Engineer: My nanobody covers a patch of strands and loops on a VOC family protein.

The target: MKAKVKQIECVYIPITNPYESADWYQRNLGLELINPVTEDQVQLRIGDNQAIFLIKTKEKTTLNYIEVGGTEMSALTLEVTNIEEIYYNMKTNGVRIEGINETDGCGDFFEVFDPDGNKISIWGGWK

The starting nanobody, numbered sequentially: QVQLVETGGGLVQAGGSLRLSCAASGNIAGITEMGWFRQAPGKQRELVAAITSSGTTKYADSVKGRFTISRDNTKGSVYLQMNSLKPEDTAVYYCAALLFFSSPRPKNYWGRGTQVTVSS

A model of the two together, with the target as the first chain:
């Protein structure tokens, strides 16, 4: 059998408060817990076979980074259904959001920040 | 840069068929999804069909069962077989390629388009 990477299995996101972050991700992104929240981590289901793990860290940090051209990059991009409903729900919940616009048929796109400042891109897909 | 060139458009009678081809060239290794959009006069450009590098397909409801998208990953080519054409399929058809992770935002590369005209 040829050796190769098959898929991204999961993503780990640094957080400070597992219970607060679990509520935020469930309420704003509609994600479901895999296991009960613990003091050290949160485990959230993505689709059938993938997960997002929120991991408590000793020091506050994020997955954000600055690429060589000076742009702050998001930790990940999530394709969602009904992006307008998600946008309005997040606005109502007081989520920090940067813009929403259609980019020449690429679908709607905006960026949000979780409670610890991790930058996440939200994309509505081709339409 | 990626360049996309469409061929296969033209004039056809209602009920007829056409096969569109799109050849991709340039730095094509980063393309994760290819597809076809169309734009009729006075309307917004709309997705017709898309295919991922793994072969997963998506179709607009208006073309399901009549159109088939396929992809040759080794050549960077995508094809649209259009059967049972209707006058309402008349539009300029654009090939598109998605390079999602070459930017923090989704970005399409677009072909120049090929006219499809279906006469009644």
């Amino acid at each position: 059998m040829k050796a190769k990477v098959k898929q991204i299995e999961c993503v780990y996101i640094p957080i400070t408060n597992p219970y607060e972050s679990a509520d935020w991700y469930q309420r704003n992104l509609g994600l479901e817990l895999i296991n009960p929240v613990t003091e050290d981590q949160v485990q959230l289901r993505i689709g059938d076979n993938q997960a997002i793990f929120l991991i408590k860290t000793k020091e506050k940090t994020t997955l954000n980074y600055i690429e060589v051209g000076g742009t702050e990059m998001s930790a990940l991009t999530l394709e969602v259904t009904n992006i307008e409903e998600i946008y309005y729900n997040m606005k109502t919940n007081g989520v920090r959001i940067e813009g929403i616009n259609e980019t020449d048929g690429c679908g709607d796109f905006f960026e949000v920040f979780d409670p610890d400042g991790n930058k996440i891109s939200i994309w509505g897909g081709w339409k | 840069q990626v360049q996309l060139v469409e061929t296969g458009g033209g004039l056809v009678q209602a009920g007829g068929s056409l096969r569109l081809s799109c050849a991709a060239s340039g730095n094509i290794a980063g393309i994760t999804e290819m597809g076809w959009f169309r734009q009729a006069p006075g309307k917004q450009r709309e997705l017709v069909a898309a295919i991922t590098s793994s072969g997963t397909t998506k179709y607009a409801d208006s073309v399901k069962g009549r159109f088939t998208i396929s992809r040759d990953n080794t050549k960077g080519s995508v094809y649209l077989q259009m059967n049972s054409l209707k006058p309402e399929d008349t539009a300029v058809y654009y090939c598109a390629a998605l390079l999602f992770f070459s930017s923090p935002r989704p970005k399409n590369y677009w072909g120049r388009g090929t006219q499809v005209t279906v006469s009644s």

Analyst: The target's W126 sits among the binder's E33, F37, L47, A50, A96, L98 and N108, while CDR3 also reaches across the target's W123 and F109. All structures and binding effects here are computed, not measured, and may be mistaken.

Engineer: What's the verdict on S to T at position 103?

Analyst: Indifferent: no real predicted change. Neither side chain holds a steady target contact from this CDR3 position, though the binder's F100 loses the target's T77. Serine stays.

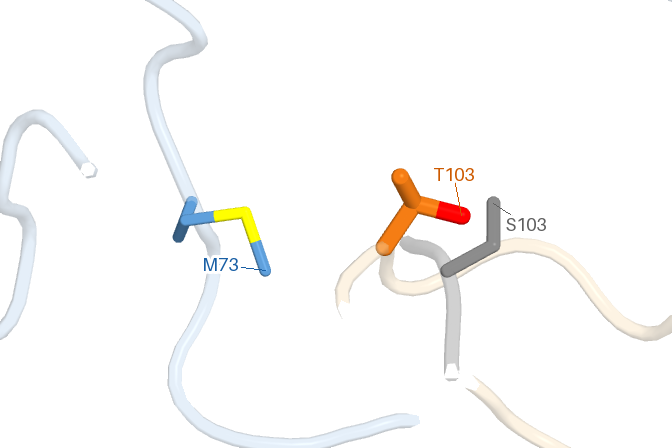
S to T at position 103 near target M73, with the old side chain gray, the new orange and the target blue. Dashes in these pictures mark polar contacts in a single prediction; the text follows the consensus of the predictions, so the two can differ.

Engineer: I only have budget for improvements. Does P to I at position 106 qualify?

Analyst: It doesn't; predicted binding drops sharply. This CDR3 proline rests against the target's C106, F109 and W123, and isoleucine leaves no reliable pose. The ring may brace the loop.

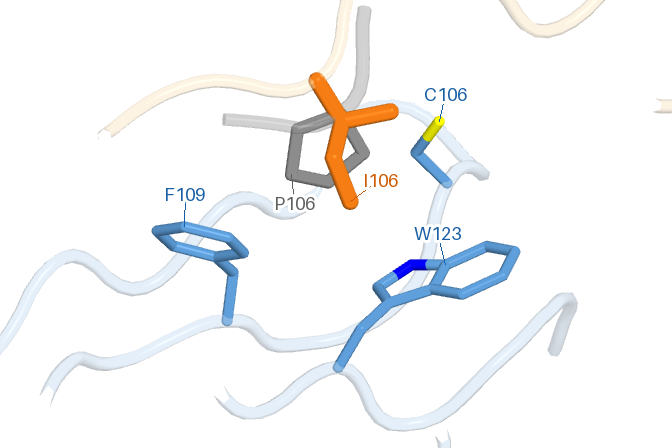
P to I at position 106, with target C106, F109 and W123.

Engineer: Does E to L at position 33, in CDR1, improve complementarity?

Analyst: No, modelled binding worsens. Glutamate lies against the target's W126; with leucine, the placement becomes uncertain. Perhaps the site needs a polar tip or a slimmer chain.

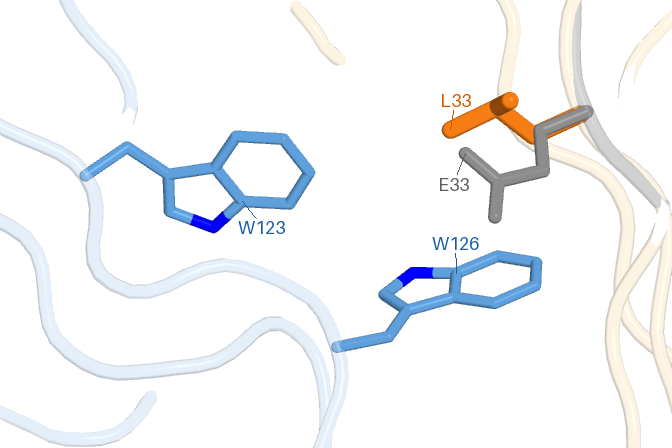
E to L at position 33, overlaid on the earlier pose, with target W123 and W126.

Engineer: With P to G at position 104, does it bind more tightly than the running best?

Analyst: Yes, it is predicted to, so this becomes the running best. Proline leans on the target's M73, whereas glycine only grazes M73, T77 and F109. However, the binder's R105 now meets the target's G99 and hydrogen-bonds to its backbone. Flexibility may let CDR3 settle better.

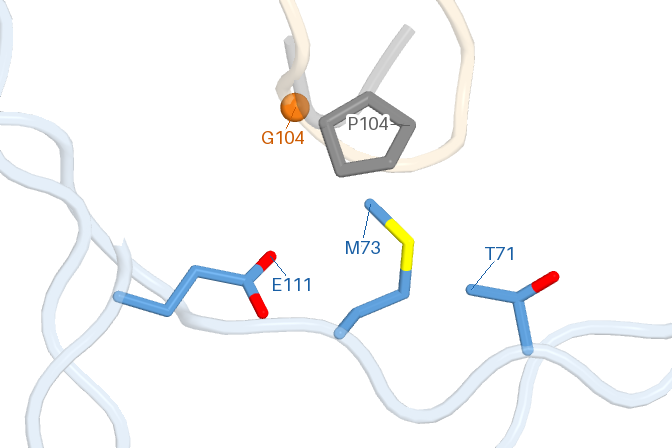
P to G at position 104, with target T71, M73 and E111.

Engineer: What's the verdict on A to S at position 96?

Analyst: Unfavorable: weaker predicted binding. Alanine, at the base of CDR3, touches the target's W126, and serine yields no dependable pose. A hydroxyl probably suits that greasy spot poorly.

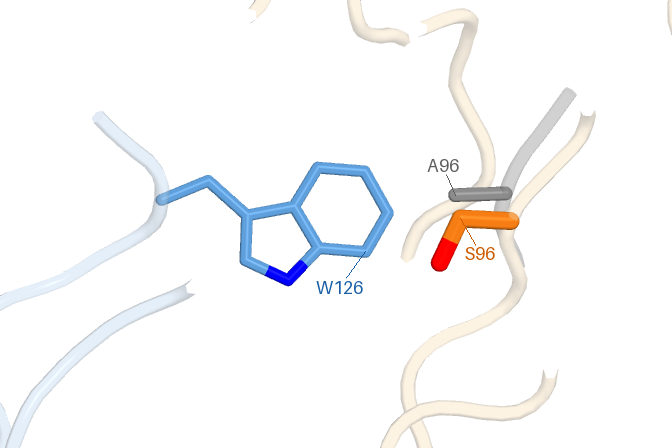
A to S at position 96, with target W126.

Engineer: Does S to T at position 103 earn its budget alongside the new glycine?

Analyst: It doesn't; computed binding is flat. Serine now brushes the target's T71, M73 and E111. Threonine sits more firmly against T71, but that isn't enough to keep it.

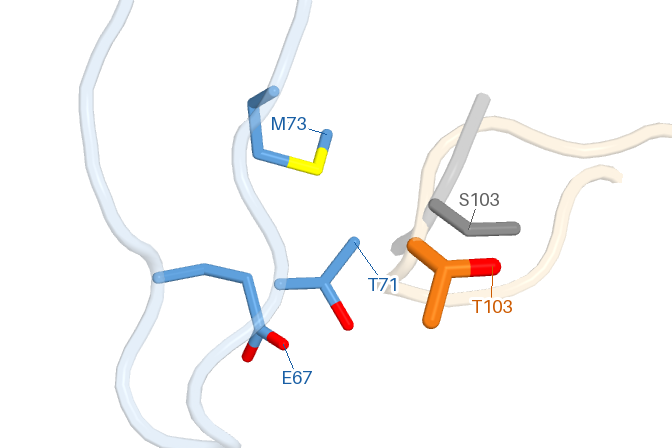
S to T at position 103, with target E67, T71 and M73.

Engineer: Does E to Q at position 33 improve the fit?

Analyst: No, predicted binding is about unchanged, so glutamate stays. Both contact the target's W126. Given the leucine result, shape or polarity seems to matter more than charge.

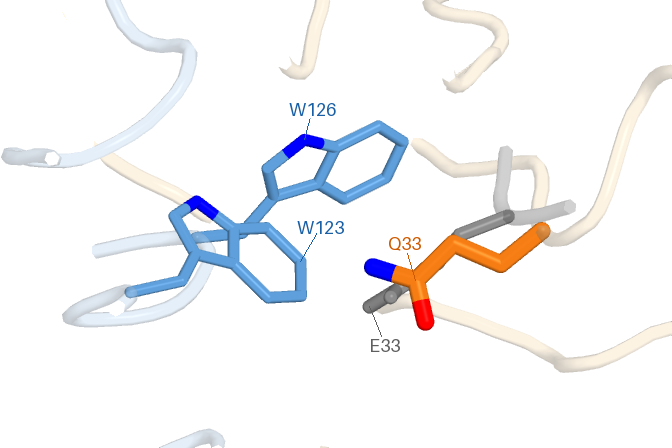
E to Q at position 33, with target W123 and W126.

Engineer: Does L to N at position 98 bind more tightly?

Analyst: No; binding is expected to weaken. Both residues reach the target's W123 and W126 from CDR3, but a polar amide is presumably a poorer partner for those rings than leucine.

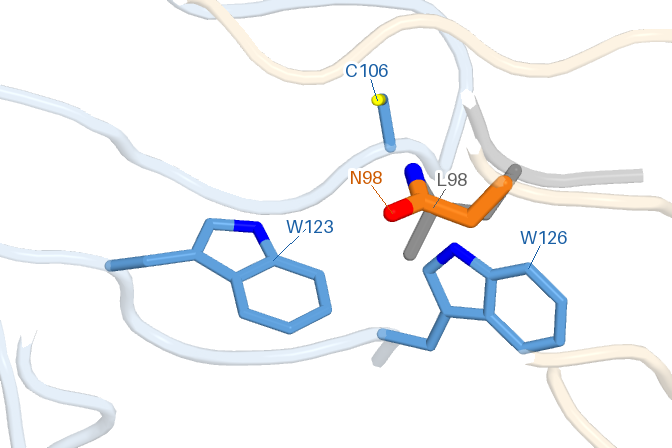
L to N at position 98, with target C106, W123 and W126.

Engineer: What's the verdict on N to T at position 108, in CDR3?

Analyst: Indifferent in the predictions, so asparagine stays. Threonine keeps the contacts with the target's C106 and W126, including the W126 hydrogen bond. The bond to the target's G105 backbone goes, as does the binder's R105 hold on G99, at little apparent cost.

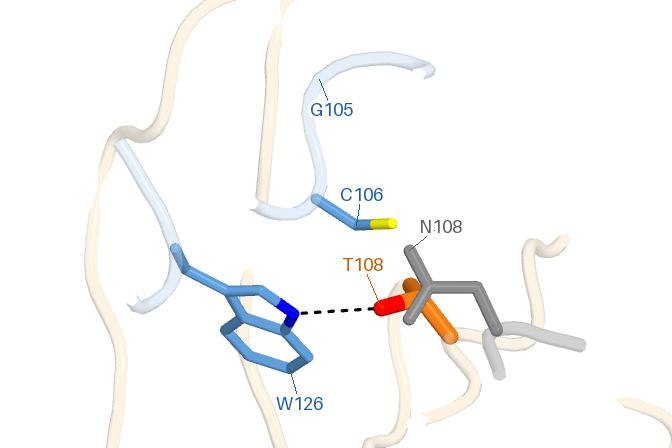
N to T at position 108, with target G105, C106 and W126.

Engineer: Do A to N at position 96 and S to V at position 103 together merit the budget?

Analyst: They don't; predicted binding falls steeply. Alanine touches the target's W126 and serine skims T71, M73 and E111, but the double variant has no trustworthy pose. The earlier serine result makes position 96 suspect, though neither swap is isolated.

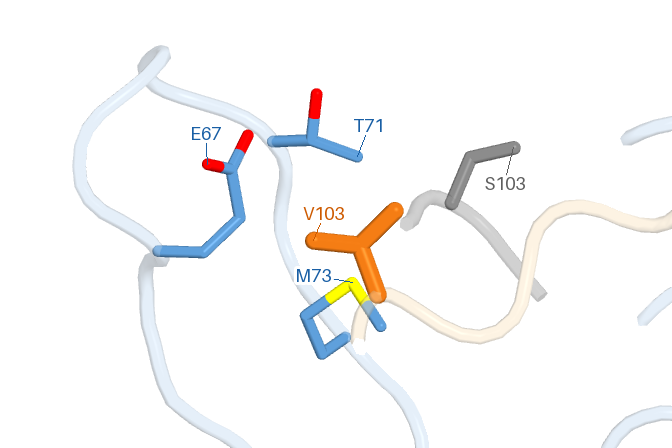
S to V at position 103, overlaid on the earlier pose, with target E67, T71 and M73.

Engineer: Does L to T at position 99 improve complementarity?

Analyst: No, modelled binding barely moves. Neither residue at this CDR3 position steadily touches the target, although the binder's R105 loses its packing against the target's G99. Leucine stays.

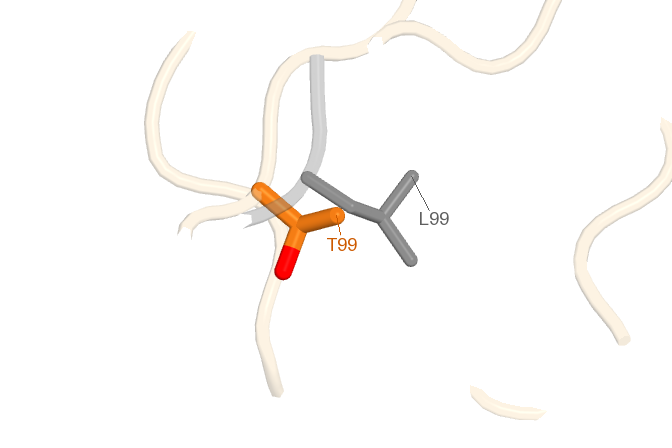
L to T at position 99, with no target residue close enough to draw.

Engineer: Does A to W at position 96 bind more tightly than the running best?

Analyst: No; predicted binding is far weaker, with no convincing pose. Where alanine fits against the target's W126, a bulky indole probably takes the room that W126 needs.

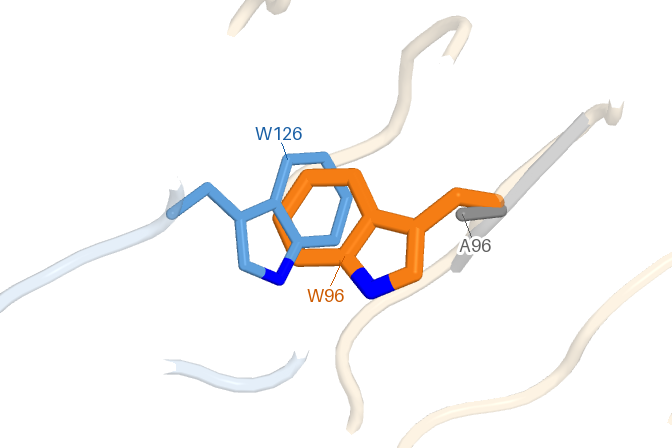
A to W at position 96, overlaid on the earlier pose, with target W126.

Engineer: And the verdict on A to G at position 96?

Analyst: Unfavorable: computed binding weakens. Glycine hardly reaches the target's W126, and the binder's R105 lets go of the target's G99. Alanine's methyl seems to fill a small, nonpolar space.

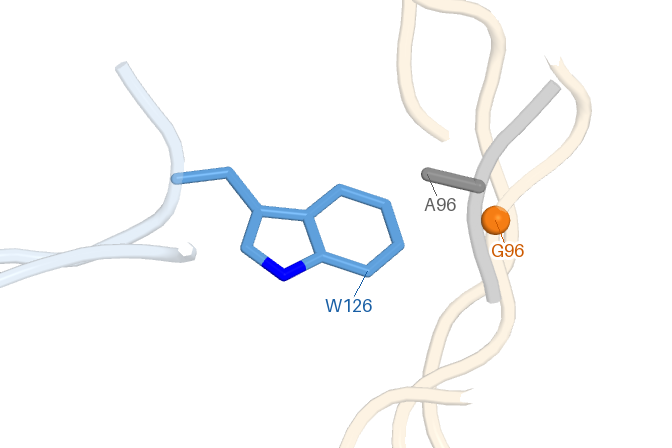
A to G at position 96, with target W126.

Engineer: Do F to W at position 100 and S to T at position 103 qualify for my budget?

Analyst: They qualify; predicted binding rises, and both enter the running best. In CDR3, phenylalanine contacts the target's W123, while the larger tryptophan spans W123 and T77. Threonine settles against the target's T71, and the binder's P106 loses W123. Since threonine alone changes little, tryptophan likely drives the gain, though the two could cooperate.

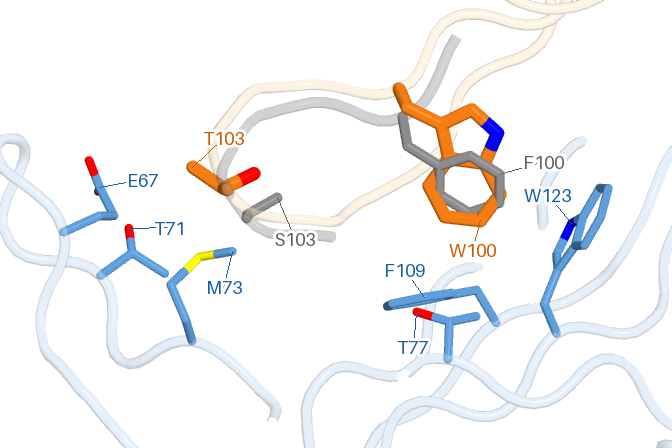
F to W at position 100 and S to T at position 103, with target E67, T71, M73, T77, F109 and W123.

Engineer: Does K to L at position 58, in CDR2, improve the fit?

Analyst: No, predicted binding worsens greatly, and the pose becomes unreliable. Lysine hydrogen-bonds to the target's W126 backbone in the starting design but only grazes W126 in the running best. So light a contact doesn't explain the loss.

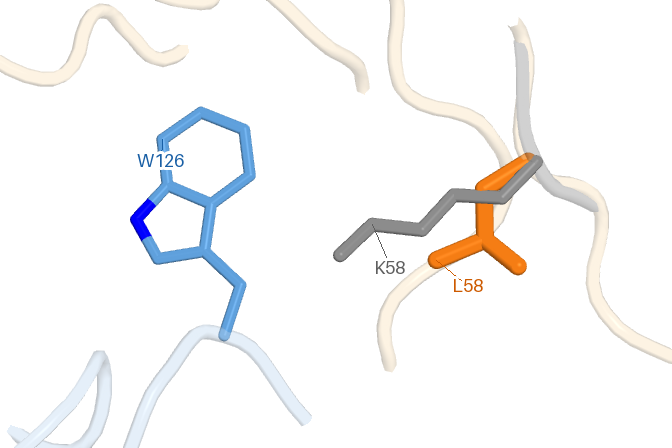
K to L at position 58, overlaid on the earlier pose, with target W126.

Engineer: Does L to G at position 98 bind more tightly?

Analyst: No; expected binding is much weaker, with no settled pose. Glycine removes the side chain bridging the target's W123 and W126. Asparagine's milder loss suggests that both bulk and hydrophobicity count.

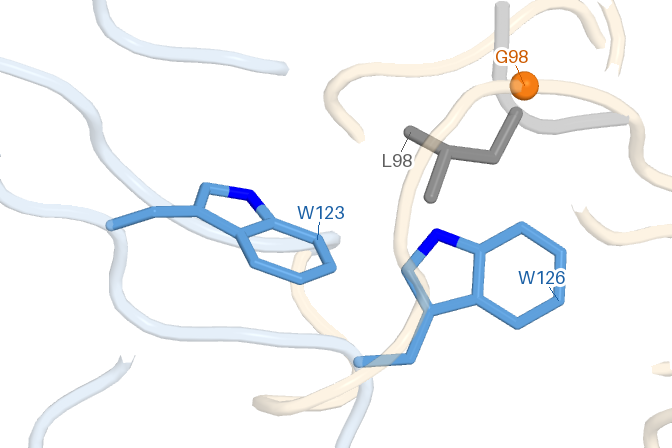
L to G at position 98, with target W123 and W126, overlaid on the earlier pose.

Engineer: What's the verdict on F to D at position 101?

Analyst: Favorable: stronger predicted binding, so it joins the running best. Neither residue at this CDR3 position makes a lasting target contact, and the binder's N108 loses its packing against the target's W126. The contacts don't account for the gain.

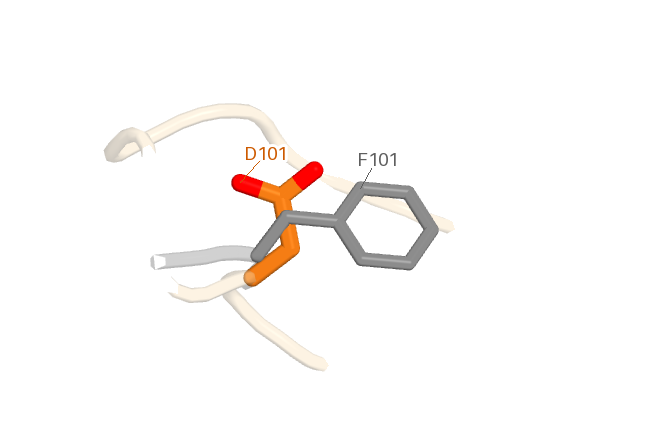
F to D at position 101, with no target residue close enough to draw.

Engineer: Which design comes out best overall?

Analyst: That one, carrying W100, D101, T103 and G104. It is predicted to bind far better than the start, with moderate confidence in the interface.

Its sequence: QVQLVETGGGLVQAGGSLRLSCAASGNIAGITEMGWFRQAPGKQRELVAAITSSGTTKYADSVKGRFTISRDNTKGSVYLQMNSLKPEDTAVYYCAALLWDSTGRPKNYWGRGTQVTVSS

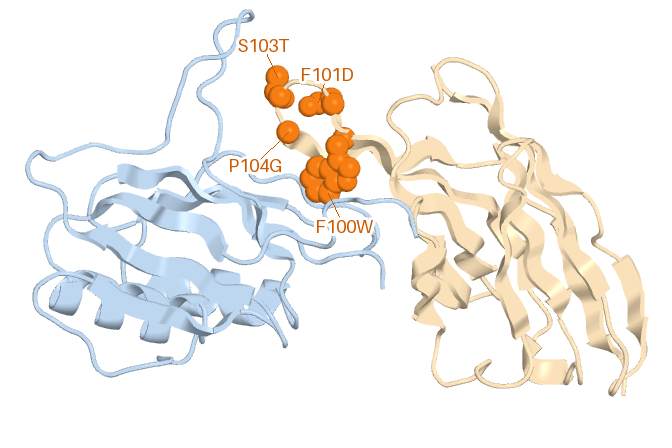
The final complex, with the target pale blue, the binder pale orange and side chains that differ from the start as orange spheres.

Engineer: So what does this target want from a binder?

Analyst: The predictions favor a snug pocket around the target's W126, lined by the binder's F37, L47 and A50, with alanine at 96, hydrophobic leucine at 98 and glutamate or glutamine at 33. Asparagine or threonine at 108 supplies a hydrogen bond to W126.

Elsewhere on the binder, they favor tryptophan at 100 against the target's T77 and W123, paired with threonine at 103, plus aspartate at 101 and flexible glycine at 104. Proline at 106 lies against the target's F109, and the binder's R105 forms a salt bridge with the target's E111, though it also sits near the like-charged K119.

They disfavor leucine at 33 or 58, isoleucine at 106, a polar or missing side chain at 98, and a smaller, bulkier or more polar residue at 96.